# A Nanobody Against an MqsA-Family Antitoxin: What Does Each Residue Do at the Interface?

How does a small protein hold on to a surface that is mostly charge, with only a few greasy patches in between? That is the problem posed by this target, an MqsA-family antitoxin protein from Pseudomonadota. Antitoxins of this kind typically neutralize a partner toxin made by the same bacterium.

Target sequence: TRLGDAITEFNTQVNSTLVDPKYIAKVRKKLMLDQREAAEIVGGGVNAFSRYETGKTNPPLALVKLFKILDRHPDLLAEVRAA

The binder is a nanobody, a single antibody domain that grips its target mainly through three loops.

Starting binder sequence: QVQLVESGGGVVQTGDSLMLSCTVSGHISGNLVMGWFRQTPRKQREFVAAIGISGRVTIYGNSVKGRFTVSRDNAKNMVYLRMNSLKPEDTAVYFCAVLGSVSGPVESALAYGYWGQGTQVTVSS

Residues are numbered sequentially along each chain as shown. All structures and binding outcomes here come from computer prediction, not from laboratory measurement.

On the target, positive side chains (Lys30, Arg36, Arg72, Arg81) sit among negative ones (Asp34, Glu37, Asp71, Asp75). Between them lie the nonpolar Met32, Leu33, Pro74 and Leu77. The starting binder meets this mixture with nonpolar residues from all three loops, chiefly Val33, Ile53, Val57, Ile59, Leu99 and Val106. Among its polar contacts, Arg56 pairs with the target's Asp34 and Glu37, while Ser54 and Ser103 form hydrogen bonds.

Each candidate below edits the incumbent, the best design so far. The edited residue is always the binder's. Before reading each result, try to guess it.

## 1. Ile53 and Val57

Both residues sit in the second loop. What follows from valine in place of Ile53 together with threonine in place of Val57?

Result: predicted binding is reduced, and the starting design remains the incumbent. Ile53 touches the target's Leu33, Leu77 and Arg81, whereas Val53 keeps only Arg81. Val57 lies against Met32, Leu33 and Asp34, and Thr57 keeps only Met32. A smaller side chain at one position and a more polar one at the other probably cover the nonpolar patch less well, but this pair cannot say which edit matters more.

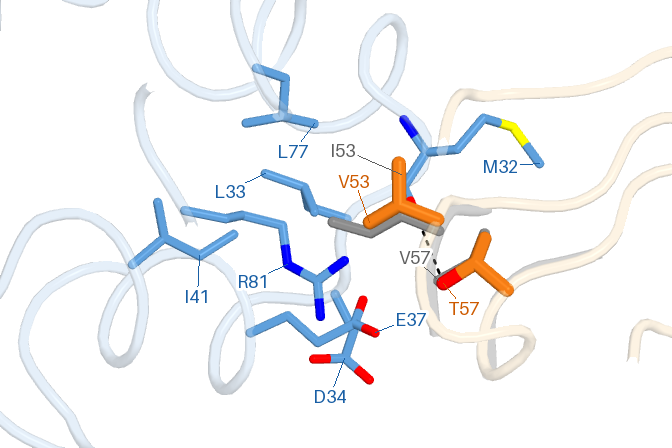
Valine in place of Ile53 and threonine in place of Val57, near the target's Met32, Leu33, Leu77 and Arg81; old side chains are gray, new ones orange and target residues blue. Dashes in these pictures mark polar contacts in a single prediction; the text counts only contacts that most of the models share.

## 2. Ile53 alone

Now take one half of that pair. How does the incumbent fare with valine in place of Ile53 and Val57 left as it is?

Result: predicted binding is essentially unchanged, so the incumbent stays. The contacts with the target's Leu33 and Leu77 go, and the one with Arg81 remains, just as before. Shortening this nonpolar side chain seems affordable by itself. By inference, the loss in the first candidate came from Thr57, or from the two edits acting together.

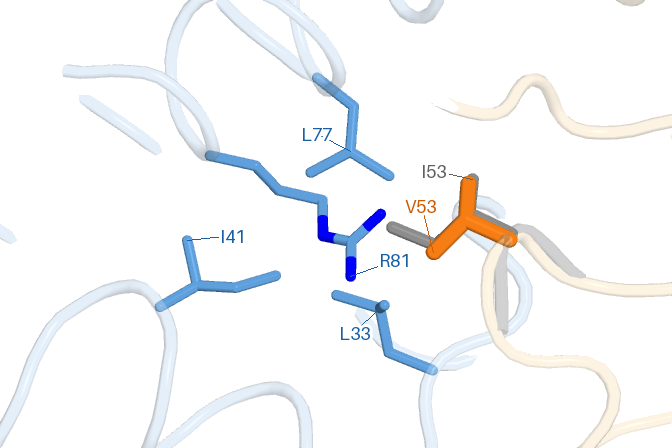
Valine in place of Ile53, near the target's Leu33, Leu77 and Arg81.

## 3. Val102

Val102 is in the third loop and makes no lasting contact with the target. Does proline in place of Val102 change anything?

Result: the candidate is predicted to bind about as well as the incumbent, which is kept. Pro102 now rests against the target's Arg72, but nearby Ser103 loses its hydrogen bond to Lys30. One contact gained and one lost may roughly cancel.

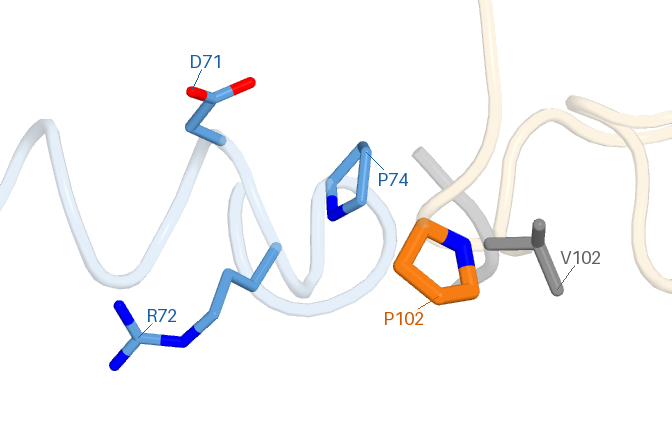
Proline in place of Val102, near the target's Asp71, Arg72 and Pro74.

## 4. Gly52, a first edit

Gly52, in the second loop, has no side chain. What does alanine in place of Gly52, an addition of one methyl group, do?

Result: this is a far poorer predicted binder, and the incumbent stands. Gly52 only grazes the target's Met32. With Ala52 the modelling no longer settles on a reliable placement, so there are no new contacts to compare. The likely reason is size: there may be no room here for even a small side chain.

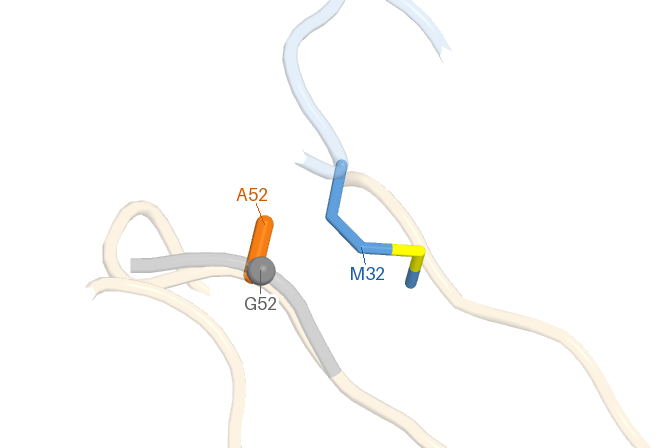
Alanine in place of Gly52, laid onto the earlier design's pose, near the target's Met32.

## 5. Gly52, a second edit

Would a side chain that can also form hydrogen bonds fare differently? The edit is threonine in place of Gly52.

Result: predicted binding is again greatly reduced, and the incumbent does not change. The model cannot place this variant dependably either, so the light contact with Met32 has no trustworthy successor. Threonine's polarity brings no visible rescue, which fits the idea that bulk is the difficulty.

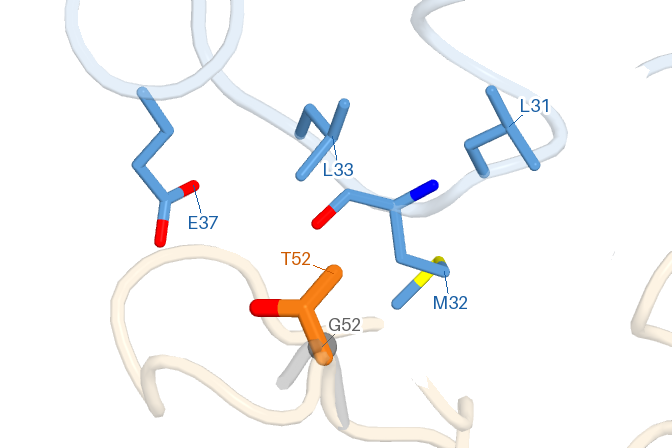
Threonine in place of Gly52, laid onto the earlier design's pose, near the target's Leu31, Met32, Leu33 and Glu37.

## 6. Val106

Val106, in the third loop, also lies against the target's Met32. How much of that side chain is needed, if alanine takes the place of Val106?

Result: no real change in predicted binding, and the incumbent is retained. Ala106 still touches Met32. A smaller nonpolar group appears to be enough at this spot.

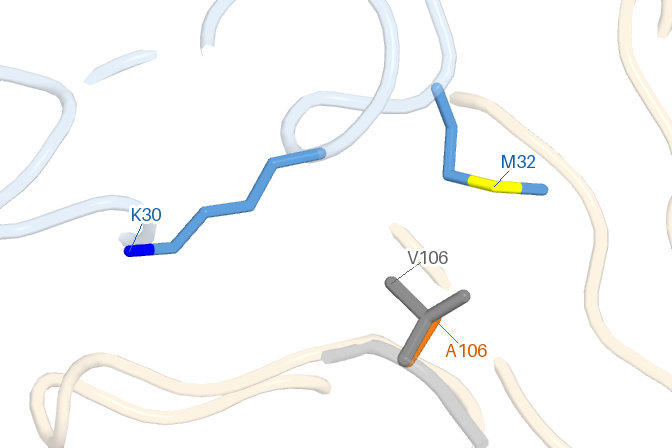
Alanine in place of Val106, near the target's Lys30 and Met32.

## 7. Leu99, a first edit

Leu99, in the third loop, rests on the target's Pro74. What if the side chain becomes smaller and more polar, with threonine in place of Leu99?

Result: predicted binding holds level, leaving the incumbent in place. Thr99 gives up Pro74 and makes only a slight contact with Asp75. The leucine's contact with the proline therefore seems to contribute little.

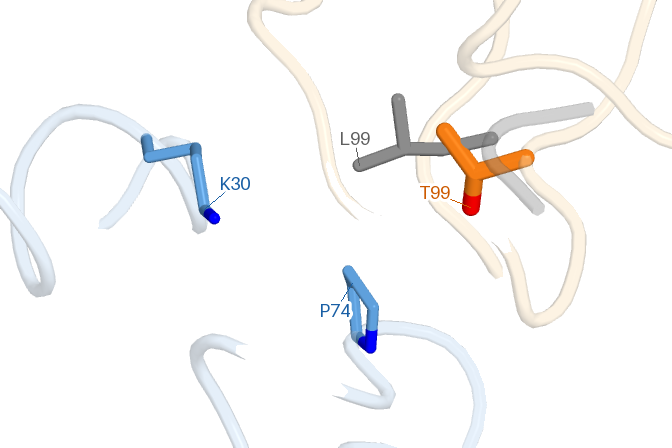
Threonine in place of Leu99, near the target's Lys30 and Pro74.

## 8. Leu99, a second edit

The same position can also carry a long, positively charged side chain. What does arginine in place of Leu99 do?

Result: the candidate comes out about equal to the incumbent in predicted binding, and the incumbent stays. Arg99 keeps the contact with the target's Pro74 and adds a hydrogen bond to the backbone of Lys30. It also brings its positive charge close to that of Lys30, and this repulsion may offset the new bond.

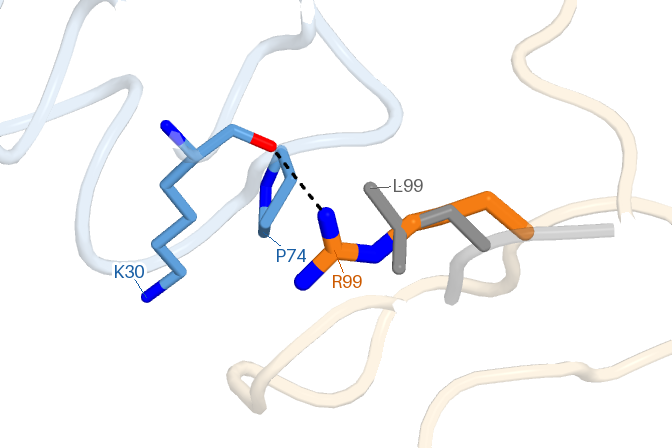
Arginine in place of Leu99, near the target's Lys30 and Pro74.

## 9. Gly52 and Val57

Two edits in the second loop come together: leucine in place of Gly52 and alanine in place of Val57. Can a large nonpolar group at one position make up for a smaller one at the other?

Result: predicted binding is much reduced, and the incumbent is unaffected. No dependable placement emerges, so the earlier contacts of Val57 with Met32, Leu33 and Asp34 cannot be traced into the variant. Leucine's bulk at position 52 is a plausible cause, given the alanine and threonine results there, but the share due to Ala57 is unknown.

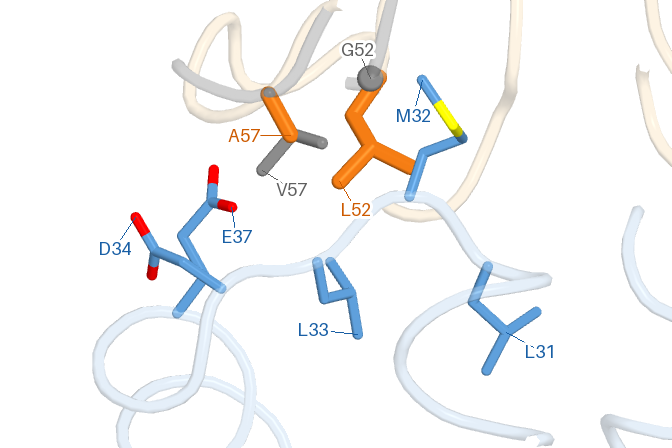
Leucine in place of Gly52 and alanine in place of Val57, laid onto the earlier design's pose, near the target's Met32, Leu33 and Asp34.

## 10. Ala50

Ala50, in the second loop, has only a passing contact with the target's Met32. What does histidine in place of Ala50 bring?

Result: a far poorer predicted binder, so the incumbent stays. The model finds no pose it can trust for the variant. Histidine is much larger and more polar than alanine, and either property could be unwelcome beside Met32.

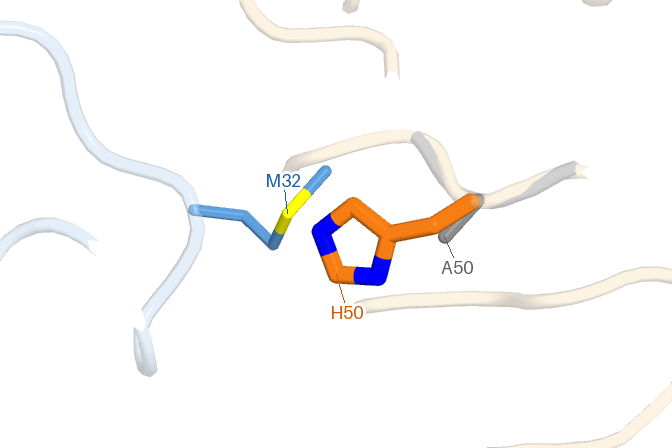
Histidine in place of Ala50, laid onto the earlier design's pose, near the target's Met32.

## 11. Leu99, a third edit

Back to the residue facing Pro74. What does an aromatic side chain do there, with phenylalanine in place of Leu99?

Result: predicted binding is greatly improved, and this candidate becomes the new incumbent. The contact list hardly explains it, since Phe99 touches the target's Pro74 just as Leu99 did. One inference is that a flat aromatic ring suits a proline better than leucine, threonine or arginine does.

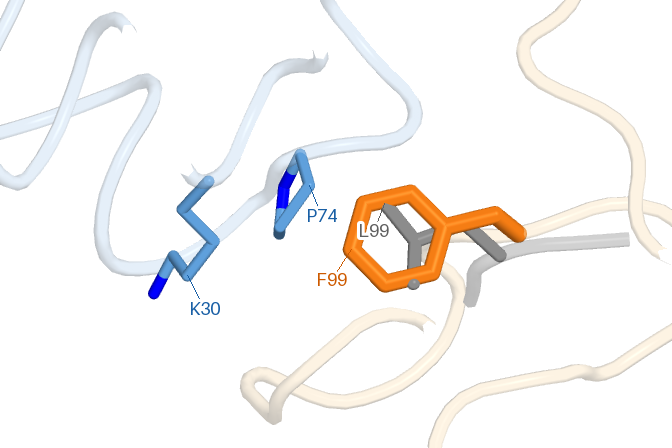
Phenylalanine in place of Leu99, near the target's Lys30 and Pro74.

## 12. Gly30

The incumbent now carries Phe99. In its first loop, Gly30 lightly touches the target's Ala78. What does a long, charged side chain do here, with lysine in place of Gly30?

Result: predicted binding stays about the same, as does the incumbent. Lys30 of the binder makes the same light contact with Ala78. The added charge finds no partner on the target, which may be why it makes so little difference.

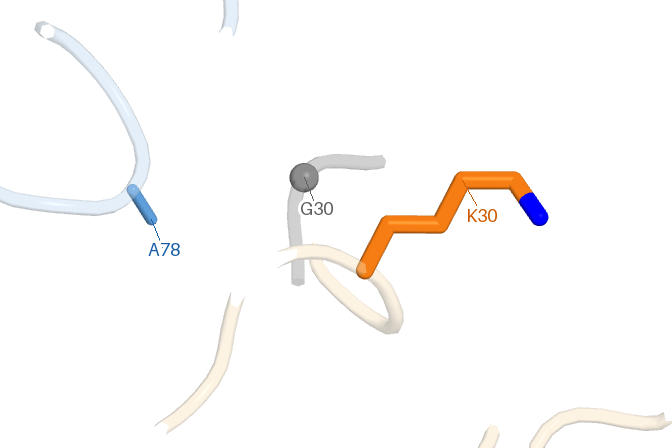
Lysine in place of the binder's Gly30, near the target's Ala78.

## 13. Gly100 and Ser103

Two third-loop edits arrive together: leucine in place of Gly100 and methionine in place of Ser103. Do larger nonpolar side chains help this loop?

Result: the candidate is a far poorer predicted binder, and the incumbent holds. In the incumbent, Gly100 shares a backbone-to-backbone hydrogen bond with the target's Asp75. Ser103 bonds to Lys30 and to the backbone of Asp71, and touches Arg72. The variant has no reliable pose. Methionine cannot replace serine's side-chain hydrogen bonds, which may be part of the cost, but the two edits cannot be separated.

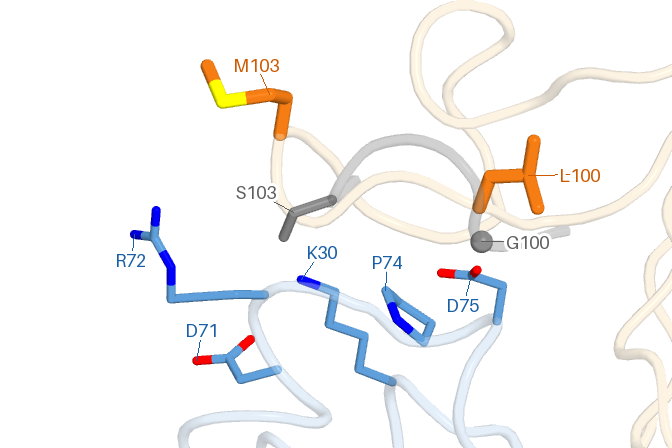
Leucine in place of Gly100 and methionine in place of Ser103, near the target's Lys30, Asp71, Arg72 and Asp75.

## 14. Ile53 again

The target's Arg81 lies beside Ile53. Is a negative charge useful there, with glutamate in place of Ile53?

Result: predicted binding is greatly reduced, and the incumbent remains. Glu53 does form a salt bridge with Arg81, but it leaves Leu33 and Leu77. In the third loop, Gly100 loses its bond to Asp75, and Ser103 loses its contacts with Asp71 and Arg72. Valine also gave up both leucines at no clear cost, so the trouble probably lies in placing a charge near this nonpolar patch.

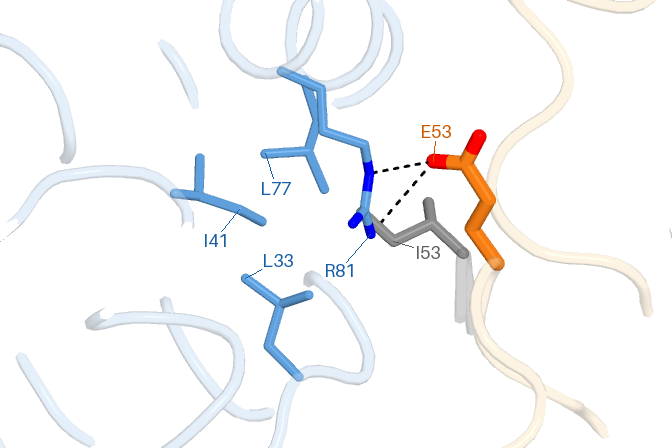
Glutamate in place of Ile53, near the target's Leu33, Leu77 and Arg81.

## 15. Val57 and Ser103

Threonine in place of Val57 returns, now joined by arginine in place of Ser103. Can new charge in the third loop pay for added polarity in the second?

Result: this is a poorer predicted binder, and the incumbent is kept. Thr57 again holds only the target's Met32, losing Leu33 and Asp34. Arg103 gains a salt bridge with Asp71 and still touches Arg72, while Phe99 newly reaches Lys30. However, Arg103 loses serine's hydrogen bonds and sits near two positive charges, Lys30 and Arg72. That repulsion may contribute, though the pair does not show how the cost divides.

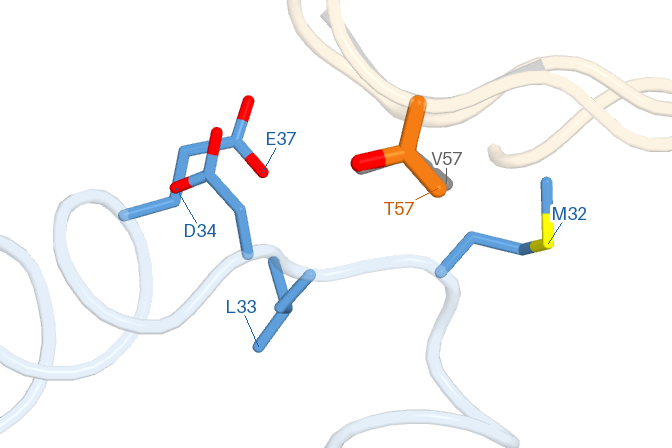
Threonine in place of Val57, near the target's Met32, Leu33, Asp34 and Glu37.

## 16. Ser54 and Gly100

Here tryptophan in place of Ser54 is paired with alanine in place of Gly100. Does a broad aromatic surface in the second loop strengthen the predicted grip?

Result: predicted binding is much reduced, so the incumbent stays. Trp54 touches the target's Glu37, Glu40, Ile41 and Arg81, but the hydrogen bond from Ser54 to Glu37 is gone. Ala100 touches Asp75 without the former backbone bond. Phe99 and Val102 gain contacts with Lys30 and Arg72 respectively, while Ile53 loses Arg81 and Ser103 loses both its hydrogen bonds. More touching surface does not seem to repay the lost polar bonds, and neither edit can be singled out.

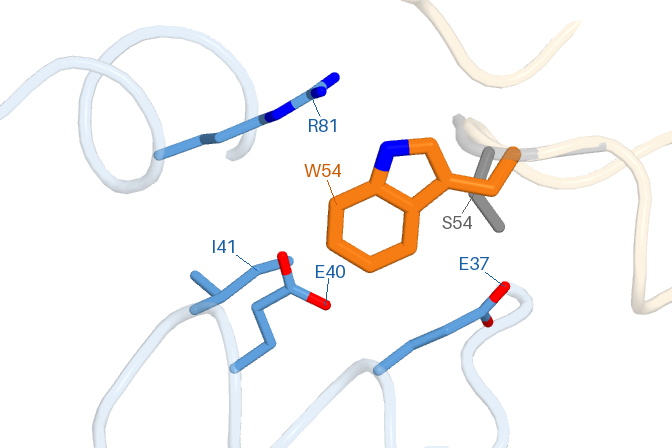
Tryptophan in place of Ser54, near the target's Glu37, Glu40, Ile41 and Arg81.

## 17. Ile53 and Val102

Two edits seen separately on the starting design now meet on the incumbent with Phe99: valine in place of Ile53 and proline in place of Val102. Do they behave the same way in this setting?

Result: predicted binding is improved, and the candidate becomes the new incumbent. Val53 keeps only the target's Arg81, and Pro102 makes no lasting contact. The gains appear at their neighbors, as Ser101 now touches Asp75 and Ser103 touches Pro74. These added contacts may help, but they do not show which edit brings them, or whether both are needed.

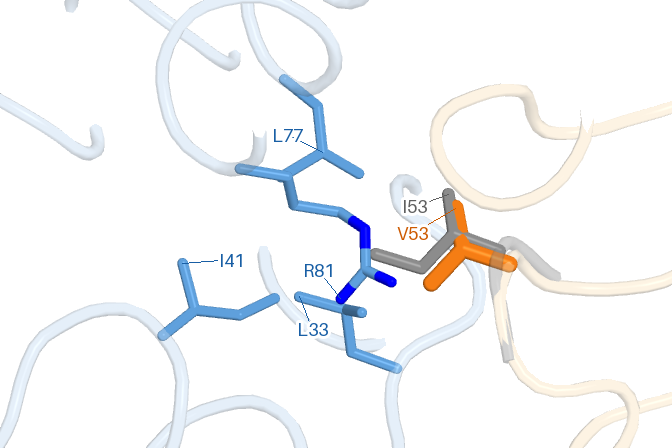
Valine in place of Ile53, near the target's Leu33, Leu77 and Arg81.

## 18. Val33 and Arg56

The incumbent now carries Val53, Phe99 and Pro102. What follows from alanine in place of Val33, in the first loop, with tyrosine in place of Arg56, in the second?

Result: the candidate is a far poorer predicted binder, and the incumbent stands. Val33 lies against the target's Met32. Arg56 forms salt bridges with Asp34 and Glu37, despite having Arg36 close by. The variant gives no trustworthy pose. Tyrosine lacks the positive charge that answers those two acids, a likely part of the loss, though Ala33 may share in it.

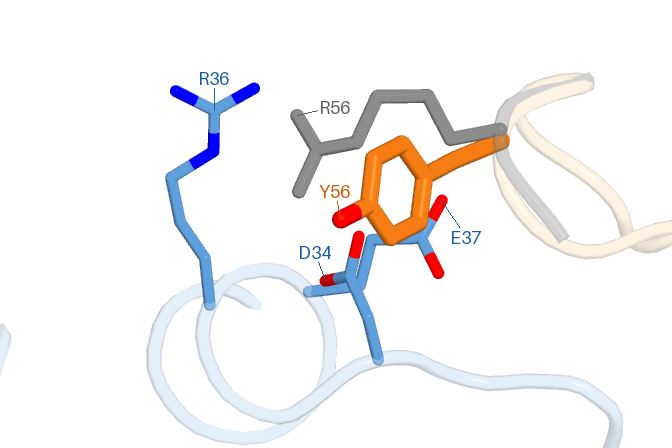
Tyrosine in place of Arg56, laid onto the earlier design's pose, near the target's Asp34, Arg36 and Glu37.

## 19. Asn31

Asn31, in the first loop, touches the target's Ala78 and forms a hydrogen bond to Arg81. Is a full negative charge any better, with aspartate in place of Asn31?

Result: predicted binding is much the same, and the incumbent is not replaced. Asp31 forms a salt bridge with Arg81 but no longer touches Ala78. The stronger charge pairing may be balanced by the lost contact.

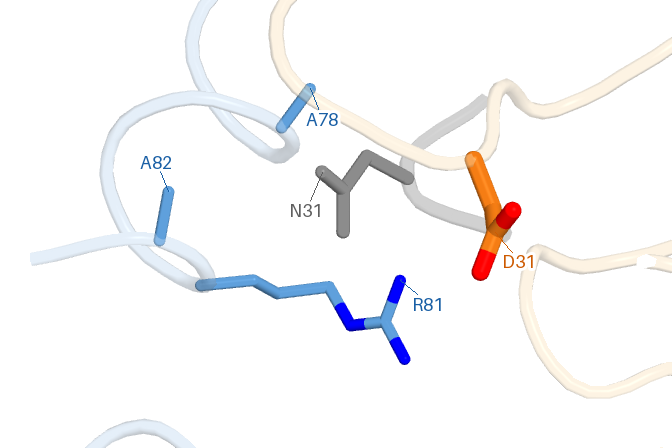
Aspartate in place of Asn31, near the target's Ala78, Arg81 and Ala82.

## The best design

The overall best is the incumbent from candidate 17. It differs from the start by valine in place of Ile53, phenylalanine in place of Leu99 and proline in place of Val102, and it is a far better predicted binder than the starting design.

Final binder sequence: QVQLVESGGGVVQTGDSLMLSCTVSGHISGNLVMGWFRQTPRKQREFVAAIGVSGRVTIYGNSVKGRFTVSRDNAKNMVYLRMNSLKPEDTAVYFCAVFGSPSGPVESALAYGYWGQGTQVTVSS

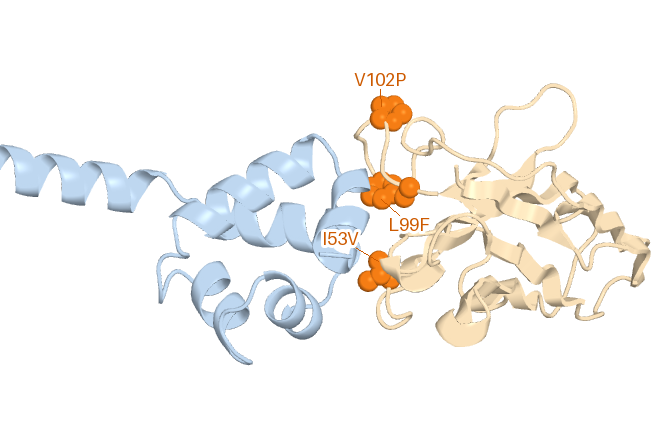
The whole final complex, with the target in pale blue, the binder in pale orange and the side chains that differ from the start as orange spheres.

## What this target wants from a binder

The predictions favor a nonpolar second loop that also carries one well-placed positive charge. Position 53 accepts isoleucine or valine near the target's Leu33, Leu77 and Arg81, but not glutamate, even though glutamate pairs with Arg81. Valine looks best at 57, beside Met32, Leu33 and Asp34. Threonine there appears only in two weaker pairs, so its cost is likely rather than proven. Arginine at 56 suits Asp34 and Glu37, with the caution that its replacement was tried only alongside an edit at Val33.

Small residues matter where the loop runs close to Met32. The predictions favor keeping glycine at 52, where alanine and threonine each greatly reduced predicted binding alone, and keeping alanine at 50 rather than histidine.

In the third loop, they favor an aromatic side chain at 99, facing Pro74; leucine, threonine and arginine were roughly equal to one another there. Glycine at 100 and serine at 103 hold hydrogen bonds to the target. Every candidate that changed either was a poorer predicted binder, but always with a second edit present. Serine at 54, which bonds to Glu37, carries the same doubt.

Other positions are more forgiving. Alanine serves about as well as valine at 106, and positions 30 and 31 tolerate added charge without clear gain. Proline at 102 is neutral alone on the starting design, and belongs to a helpful pair once Phe99 is present.

What to avoid, then, as far as the predictions go, is bulk at 50 and 52, negative charge at 53, and trading the third loop's hydrogen bonds for larger side chains.